Side chain choices for a minibinder against firefly lysozyme

The most distinctive residue at this site on lysozyme from Lampyrinae fireflies was a helical tyrosine, which offered both a ring to pack against and a hydroxyl for hydrogen bonding. All structures and outcomes here were computed, and none was checked at the bench.

Target sequence: MLKHVLLFVLFNLFYTSTLSKKFDIPVSVRCINCICQAATACNSKDGCRGETCGPFGISREYWIQSGRPTVNRLKPDDPESFLKCANDFYCSYFAIQKYMEKNTRDCNGDSKIDCDDFVAIHKLGRENCTQQLPESYAERYDYCQSVISD

Starting 65-residue minibinder: QTLEERNFSQIDKIAKKLGLQQFIVDDVKKLPEEILAEIMEAYESGELNLEEVMQQLVLAIIEAQ

Here is the predicted structure of the unmutated complex.
């Protein structure tokens, strides 16, 4: 009697859980959207603008610091892995979260860690995030923040 | 309204609220119905918040690729 109840409970716990292991998500989805708007106006077309690629405009160095996530079961060392990940919204979303897990800083001195810091870190890197964002980048970001509600 | 139709309607609302409609809605339709149903049940029960739903959808879509 008790053994069958215990086995039934363990069986249900094992078979009913399909939720994936969680990862840290320091950057809100609202912030992710505004980073996308700032970087490329959320252009979903595949490609690169110079050394940065995809809707978030990430570089190979950014992708490396995020732990080189991949799509299509590619190996991190595959010559296409960076480009495929950067051009995939979901892979680059994951890359941003892993990057910010390791690179968070109060960039504007307001004693808060928020999207103003994340967008500066995303564009300028952790070490230079106290510098001014390029004007058009900042304008797209600020507009996005003004029209998107939580 | 079927459970599947309700789940897609809720995903559509979530994506619209988060500004992500162009990226997520069509890819969610490719997920196994069982995975989507579990994520949405966890959201409705309060086990997952919106950010955690997004996390689960992202991981599921990457795995399905």
């Amino acid at each position: 009697m008790l053994k069958h109840v215990l086995l039934f409970v363990l069986f249900n716990l094992f078979y009913t859980s399909t939720l994936s292991k969680k990862f840290d998500i320091p950057v809100s989805v609202r912030c992710i959207n505004c980073i996308c708007q700032a970087a490329t106006a959320c252009n979903s077309k595949d490609g690169c603008r110079g050394e940065t690629c995809g809707p978030f405009g990430i570089s190979r160095e950014y992708w490396i610091q995020s732990g080189r996530p991949t799509v299509n079961r590619l190996k991190p060392d595959d010559p296409e892995s960076f480009l495929k990940c950067a051009n995939d919204f979901y892979c680059s979303y994951f890359a941003i979260q892993k990057y910010m897990e390791k690179n968070t800083r109060d960039c504007n001195g307001d004693s808060k860690i928020d999207c103003d810091d994340f967008v500066a870190i995303h564009k300028l890197g952790r070490e230079n995030c106290t510098q001014q964002l390029p004007e058009s980048y900042a304008e797209r970001y600020d507009y996005c923040q003004s029209v998107i509600s939580d | 309204q079927t459970l599947e139709e309700r789940n897609f309607s809720q995903i559509d609302k979530i994506a619209k609220k988060l500004g992500l409609q162009q990226f997520i809605v069509d890819d969610v339709k490719k997920l196994p119905e069982e995975i989507l149903a579990e994520i949405m049940e966890a959201y409705e029960s309060g086990e997952l918040n919106l950010e955690e739903v997004m996390q689960q959808l992202v991981l599921a879509i990457i795995e399905a690729q």

That tyrosine was target Y90. In the starting model it met binder F23 and D27 from helix 2, and V58, I61 and I62 from helix 4. Nearby, binder L18, L20, E51 and M54 gathered around target V29. Each mutant was compared with the parent sequence, meaning the best design up to that point.

Computed against the parent sequence, G19→L was strongly negative for binding. Binder G19 sat in the loop after helix 1, grazing target N33, and with leucine there the complex could not be modelled reliably. The turn may have needed glycine's backbone freedom, or lacked room for a side chain.

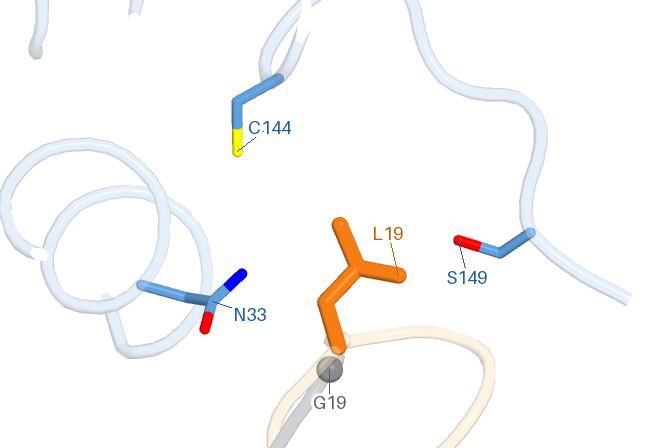
G19→L near target N33, C144 and S149, with the old side chain gray, the new one orange and target residues blue. Only one of the repeated predictions is pictured each time, with dashes for its possible hydrogen bonds; the discussion ignores those that don't recur across predictions.

Together, the F23→E, D27→L and M54→I substitutions sharply reduced predicted affinity. Binder F23 had covered target C36, C42 and F89, D27 had hydrogen bonded to target Y90, and M54 had rested against target V29, F89 and Y93. No dependable binding mode remained. Putting charge on a greasy patch and removing a polar partner were both plausible causes.

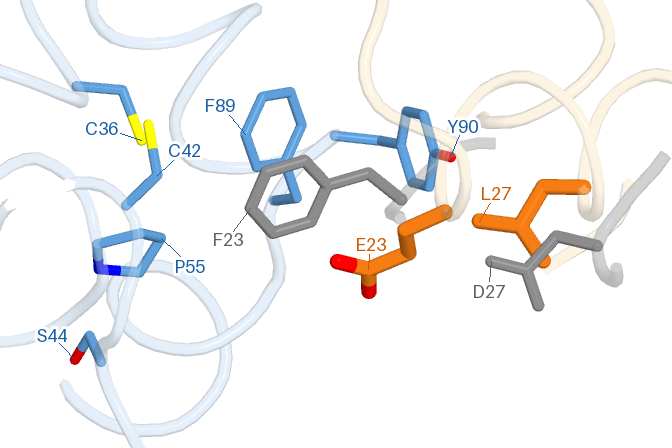
F23→E and D27→L with target C36, C42, F89 and Y90.

Honestly, the L18→K plus L59→K mutant looked like a big step backward in the prediction. Binder L18 on helix 1 had touched target V29, while L59 on helix 4 had lain against target S20, F23 and F94. The binder's placement became uncertain, perhaps because these largely nonpolar surfaces could not compensate for burying a charge.

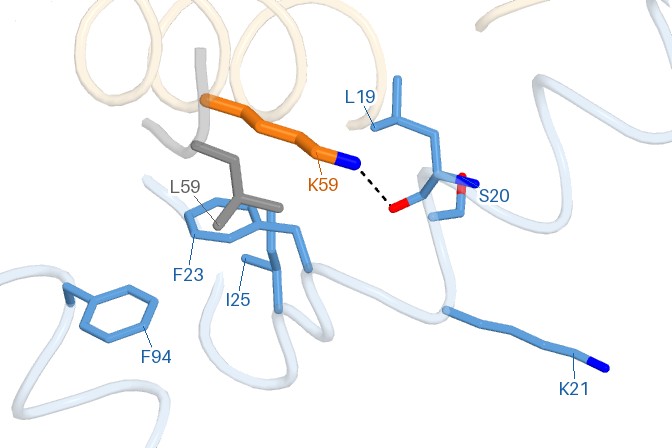
L59→K with target S20, F23, I25 and F94.

D27→Y alone was computed to be strongly negative for binding. The short aspartate had both packed against target Y90 and hydrogen bonded to it, and the mutant gave no trustworthy complex. A bulky ring probably could not reproduce that close polar fit.

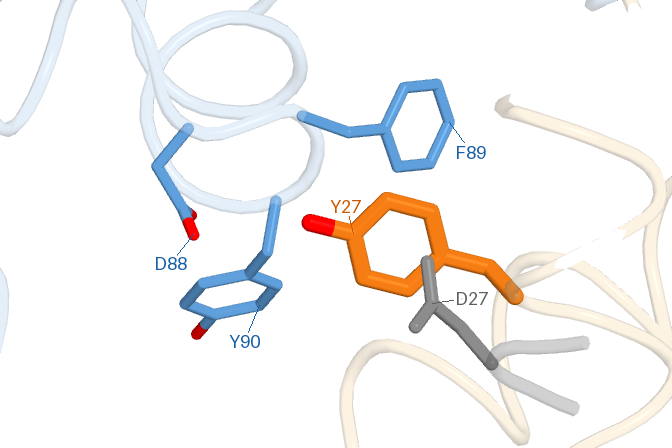
D27→Y beside target D88, F89 and Y90.

The D27→L and Q55→F substitutions also greatly reduced predicted affinity. Leucine could not keep the hydrogen bond to target Y90. Binder Q55 had lain along target K22, F23 and I25, with a bond to that F23's backbone that phenylalanine could not make. No convincing arrangement emerged, and the blame could not be divided.

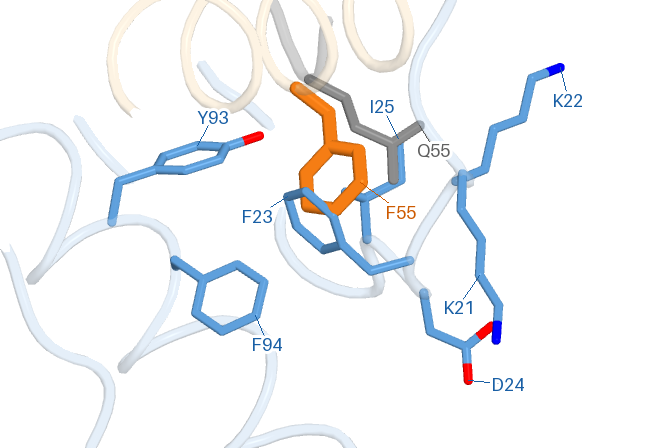
Q55→F laid onto the earlier design's pose, with target K22, F23, I25 and Y93.

The Q56→N mutant looked like an improvement in the model and became the parent sequence. Shortening this helix 4 side chain traded a hydrogen bond to the backbone of target S20 for a faint touch on target L13, which hardly explained a gain. The benefit may have come from the accompanying shift, which brought binder L20 against target N33 and binder I24 against target F89.

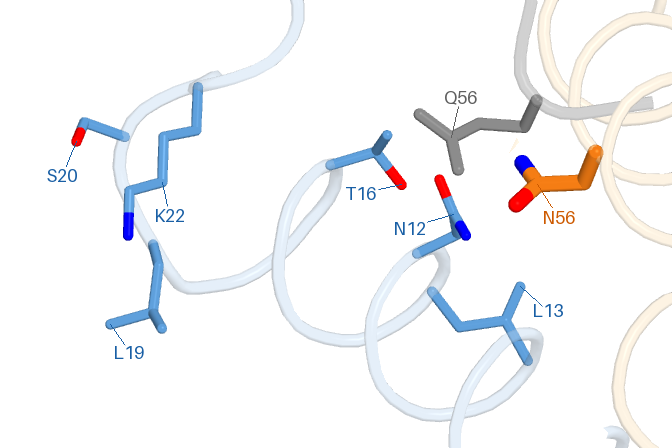
Q56→N near target L13, L19 and S20.

Computed against this new parent, Q21→K with I24→V was negative for binding. Binder loop position 21 went from no lasting contact to brushing target Q37. On helix 2, I24 had packed against target F89 and Y90, whereas the smaller valine made only a backbone hydrogen bond to Y90. The binder also moved, taking its F23 off target C36 and F89 and onto Y90.

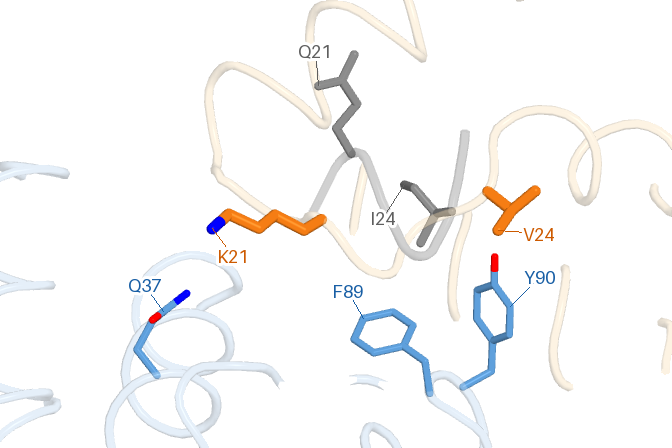
I24→V and Q21→K with target Q37, F89 and Y90.

The I39→K, L59→D and A60→N substitutions cut predicted affinity severely. Binder positions 39 and 60 had no persistent target contact before or after. L59 had by now settled against target I25, while aspartate only skimmed target Y93, and binder L18, L20 and F23 each lost packing as the complex rearranged. Charge at 59 was the natural suspect, though effects of the other substitutions on the fold could not be excluded.

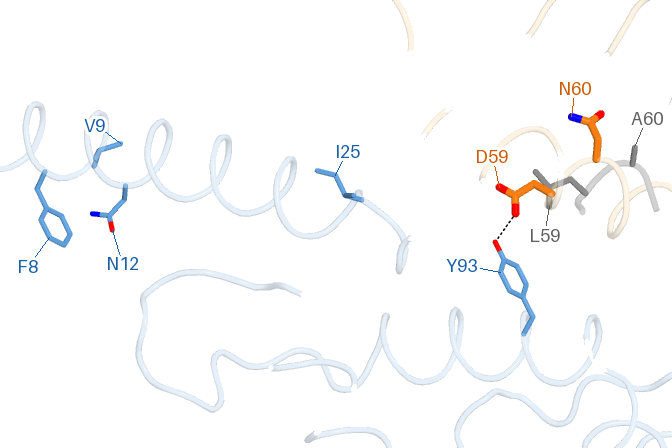
L59→D and A60→N with target N12, I25 and Y93.

Honestly, the modelled L20→N mutant looked like a major step backward. This binder loop leucine had bridged target V29, N33 and F89, and asparagine held on to none of them. Since the two side chains are similar in size, the loss of hydrophobic character probably mattered most. New hydrogen bonds elsewhere, to target N33 and D88, did not make up for it.

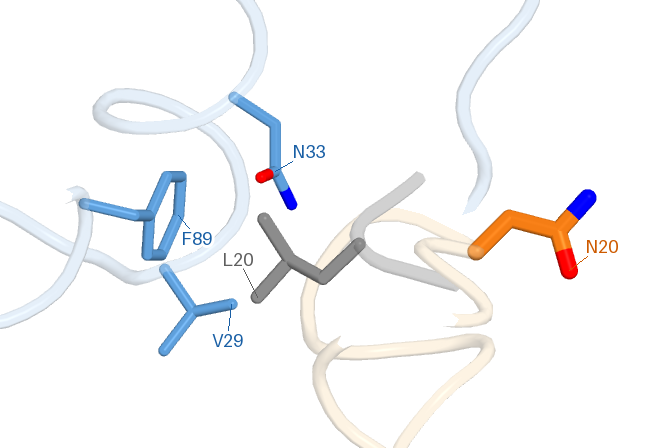
L20→N with target V29, N33 and F89.

Computed on its own, Q21→K was negative for binding. Lysine reached target C42, where glutamine had had no steady partner, but binder L20 came away from target N33 and F89, and binder F23 left target C36. The new contact apparently cost more than it gave, and this substitution did not need I24→V to do harm.

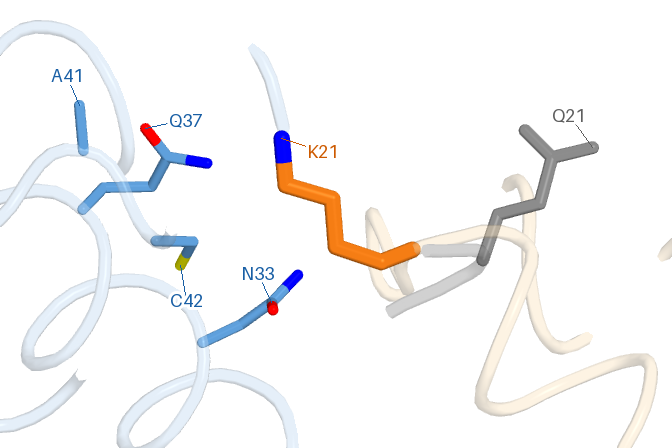
Q21→K near target N33, Q37, A41 and C42.

The E52→Y and N56→M substitutions reduced predicted affinity. On binder helix 4, neither residue at 52 engaged the target steadily, while methionine at 56 exchanged a light touch on target L13 for packing against target F11 and F14. The binder shifted, but the contacts did not explain the decline.

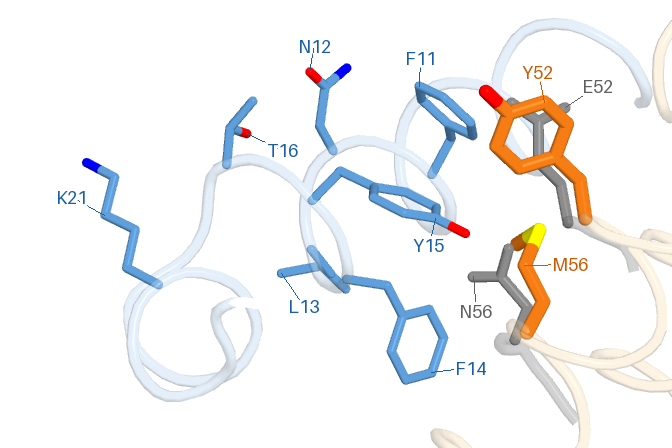
N56→M and E52→Y with target F11, L13, F14 and K21.

The F23→K plus N56→E mutant looked like a step backward in the prediction. The binder's F23 ring had spread over target C36, C42, P55 and F89, whereas lysine merely grazed F89 and Y90. Glutamate at 56 hardly reached target L19, and binder L18 and L20 lost packing. Lysine may have suited the nonpolar patch poorly, but it was not tested alone.

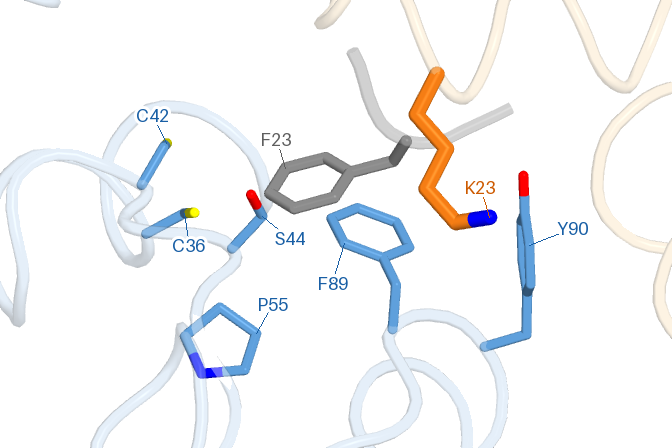
F23→K with target C36, C42, P55, F89 and Y90.

Computed against the parent sequence, L20→V, F23→A and I39→T together were positive for binding, and all were carried forward. Binder V20 only brushed target V29 and N33, A23 gave up the ring's contacts, and position 39 on helix 3 stayed out of the interface. As the binder resettled, the backbone of its L18 and G19 hydrogen bonded to target N33, and its Q21 met target C42. Smaller side chains that were still nonpolar may have let the loop sit better, though no single substitution could take the credit.

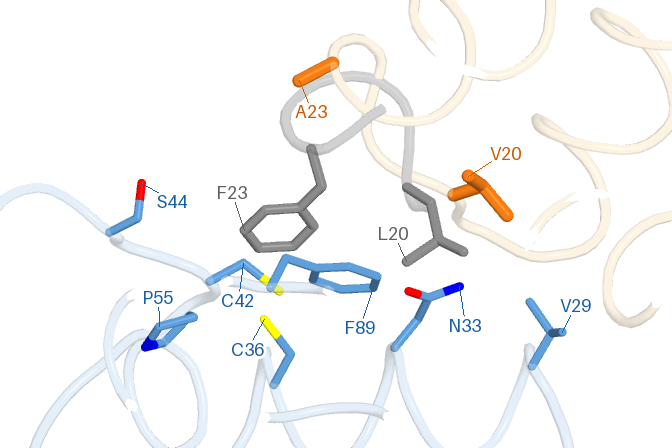
F23→A and L20→V with target V29, N33, C36, C42 and F89.

The K17→E and Q55→Y substitutions enhanced predicted affinity, and both joined the parent sequence. On binder helix 1, K17 had grazed target I148, whereas E17 made a backbone hydrogen bond to target R30. Binder Q55 had touched target I25 and V29 and bonded to Y93. Tyrosine lay against target I25, Y93, F94 and Q97 and hydrogen bonded to K98, plausibly a good match for an aromatic patch with a polar rim. Binder E52, M54 and L59 also gained packing as the complex shifted, while L18 and Q21 lost contacts. The two substitutions were never separated.

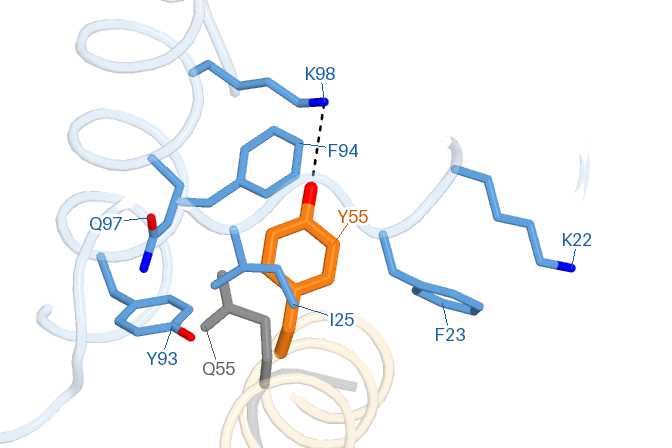
Q55→Y with the old binder laid onto the new pose, showing target I25, Y93, F94, Q97 and K98.

Honestly, the M54→F mutant looked like an improvement in the model, and it was kept. Phenylalanine on binder helix 4 met the same target residues as methionine, V29 and Y93, and binder L18 regained its contact with V29. A larger, more rigid side chain probably filled that space better.

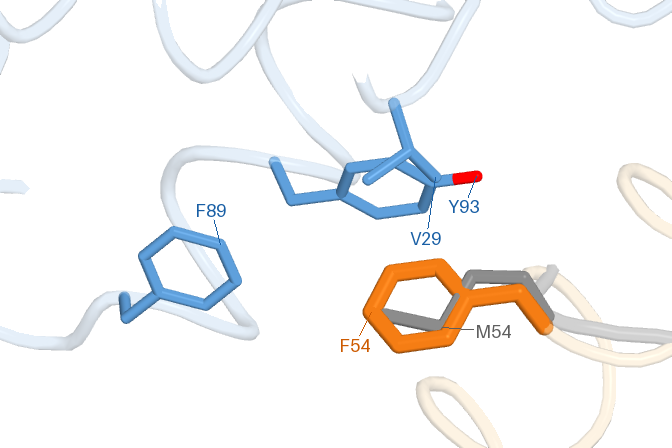
M54→F with target V29, F89 and Y93.

Computed against that parent, E51→K was strongly negative for binding. Binder E51 on helix 4 had rested on target S28 and hydrogen bonded to the backbone of target V29, and the mutant could not be placed with any certainty. A carboxylate can accept a hydrogen bond from a backbone amide and a lysine side chain cannot, which was the likely difference.

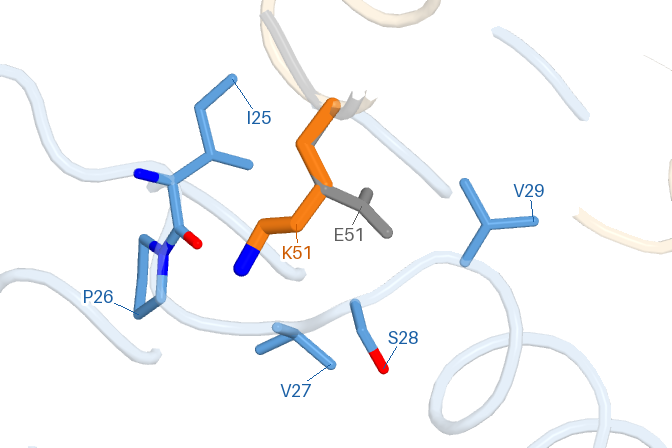
E51→K laid onto the earlier design's pose, with target V27, S28 and V29.

The I62→W substitution reduced predicted affinity. Binder I62, near the end of helix 4, had packed against target Y90. Tryptophan kept that contact, added target C91 and F94, and bonded to the backbone of target T70. However, binder E63 lost its salt bridge to target R73, and binder Y55 and Q65 came off target Q97 and V71, respectively. The large ring seemed to gain its contacts at the expense of other residues.

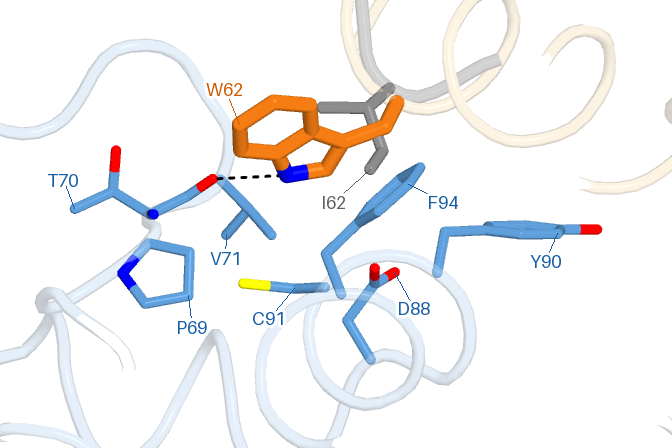
I62→W with the old binder laid onto the new pose, showing target T70, Y90, C91 and F94.

The best design overall carried K17→E, L20→V, F23→A, I39→T, M54→F, Q55→Y and Q56→N. It was predicted to bind far better than the starting design, and its interface was modelled with confidence.

Final sequence: QTLEERNFSQIDKIAKELGVQQAIVDDVKKLPEEILAETMEAYESGELNLEEVFYNLVLAIIEAQ

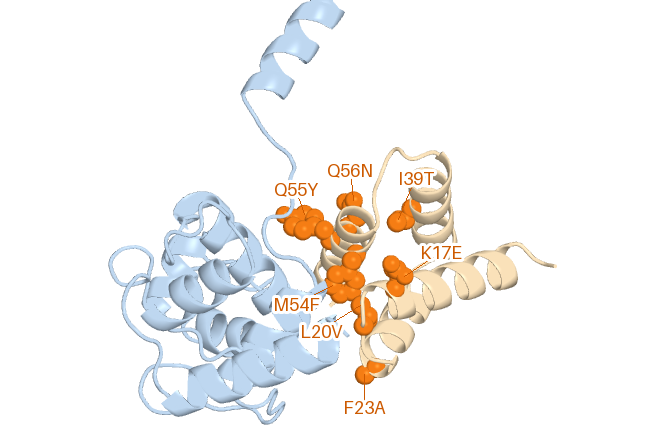
The whole final complex, with the target pale blue, the binder pale orange and side chains that differ from the start as orange spheres.

For this target, the predictions favored a hydrophobic face on binder helix 4. It had phenylalanine at 54 against target V29 and Y93, tyrosine at 55 across target I25, Y93, F94 and Q97, and leucine at 59 on target F94. The aliphatic binder residues I24, V58, I61 and I62 surrounded target Y90. Acidic side chains supplied polar anchors, with binder D27 bonding to target Y90, E51 to the backbone of target V29, and E63 to target R73. Around the first loop, the favored design had backbone hydrogen bonds from binder E17 and G19 to target R30 and N33, L18 on target V29, and small nonpolar residues at 20 and 23. Asparagine did better than glutamine at 56.

The predictions went against leucine at binder position 19, asparagine at 20, lysine at 21 or 51, tyrosine at 27 and tryptophan at 62. Charge at 18, 23 or 59 also fared poorly, though it was only tried alongside other substitutions. Extra contacts from one side chain were no guarantee of a predicted gain, and had to be weighed against what the rest of the interface gave up.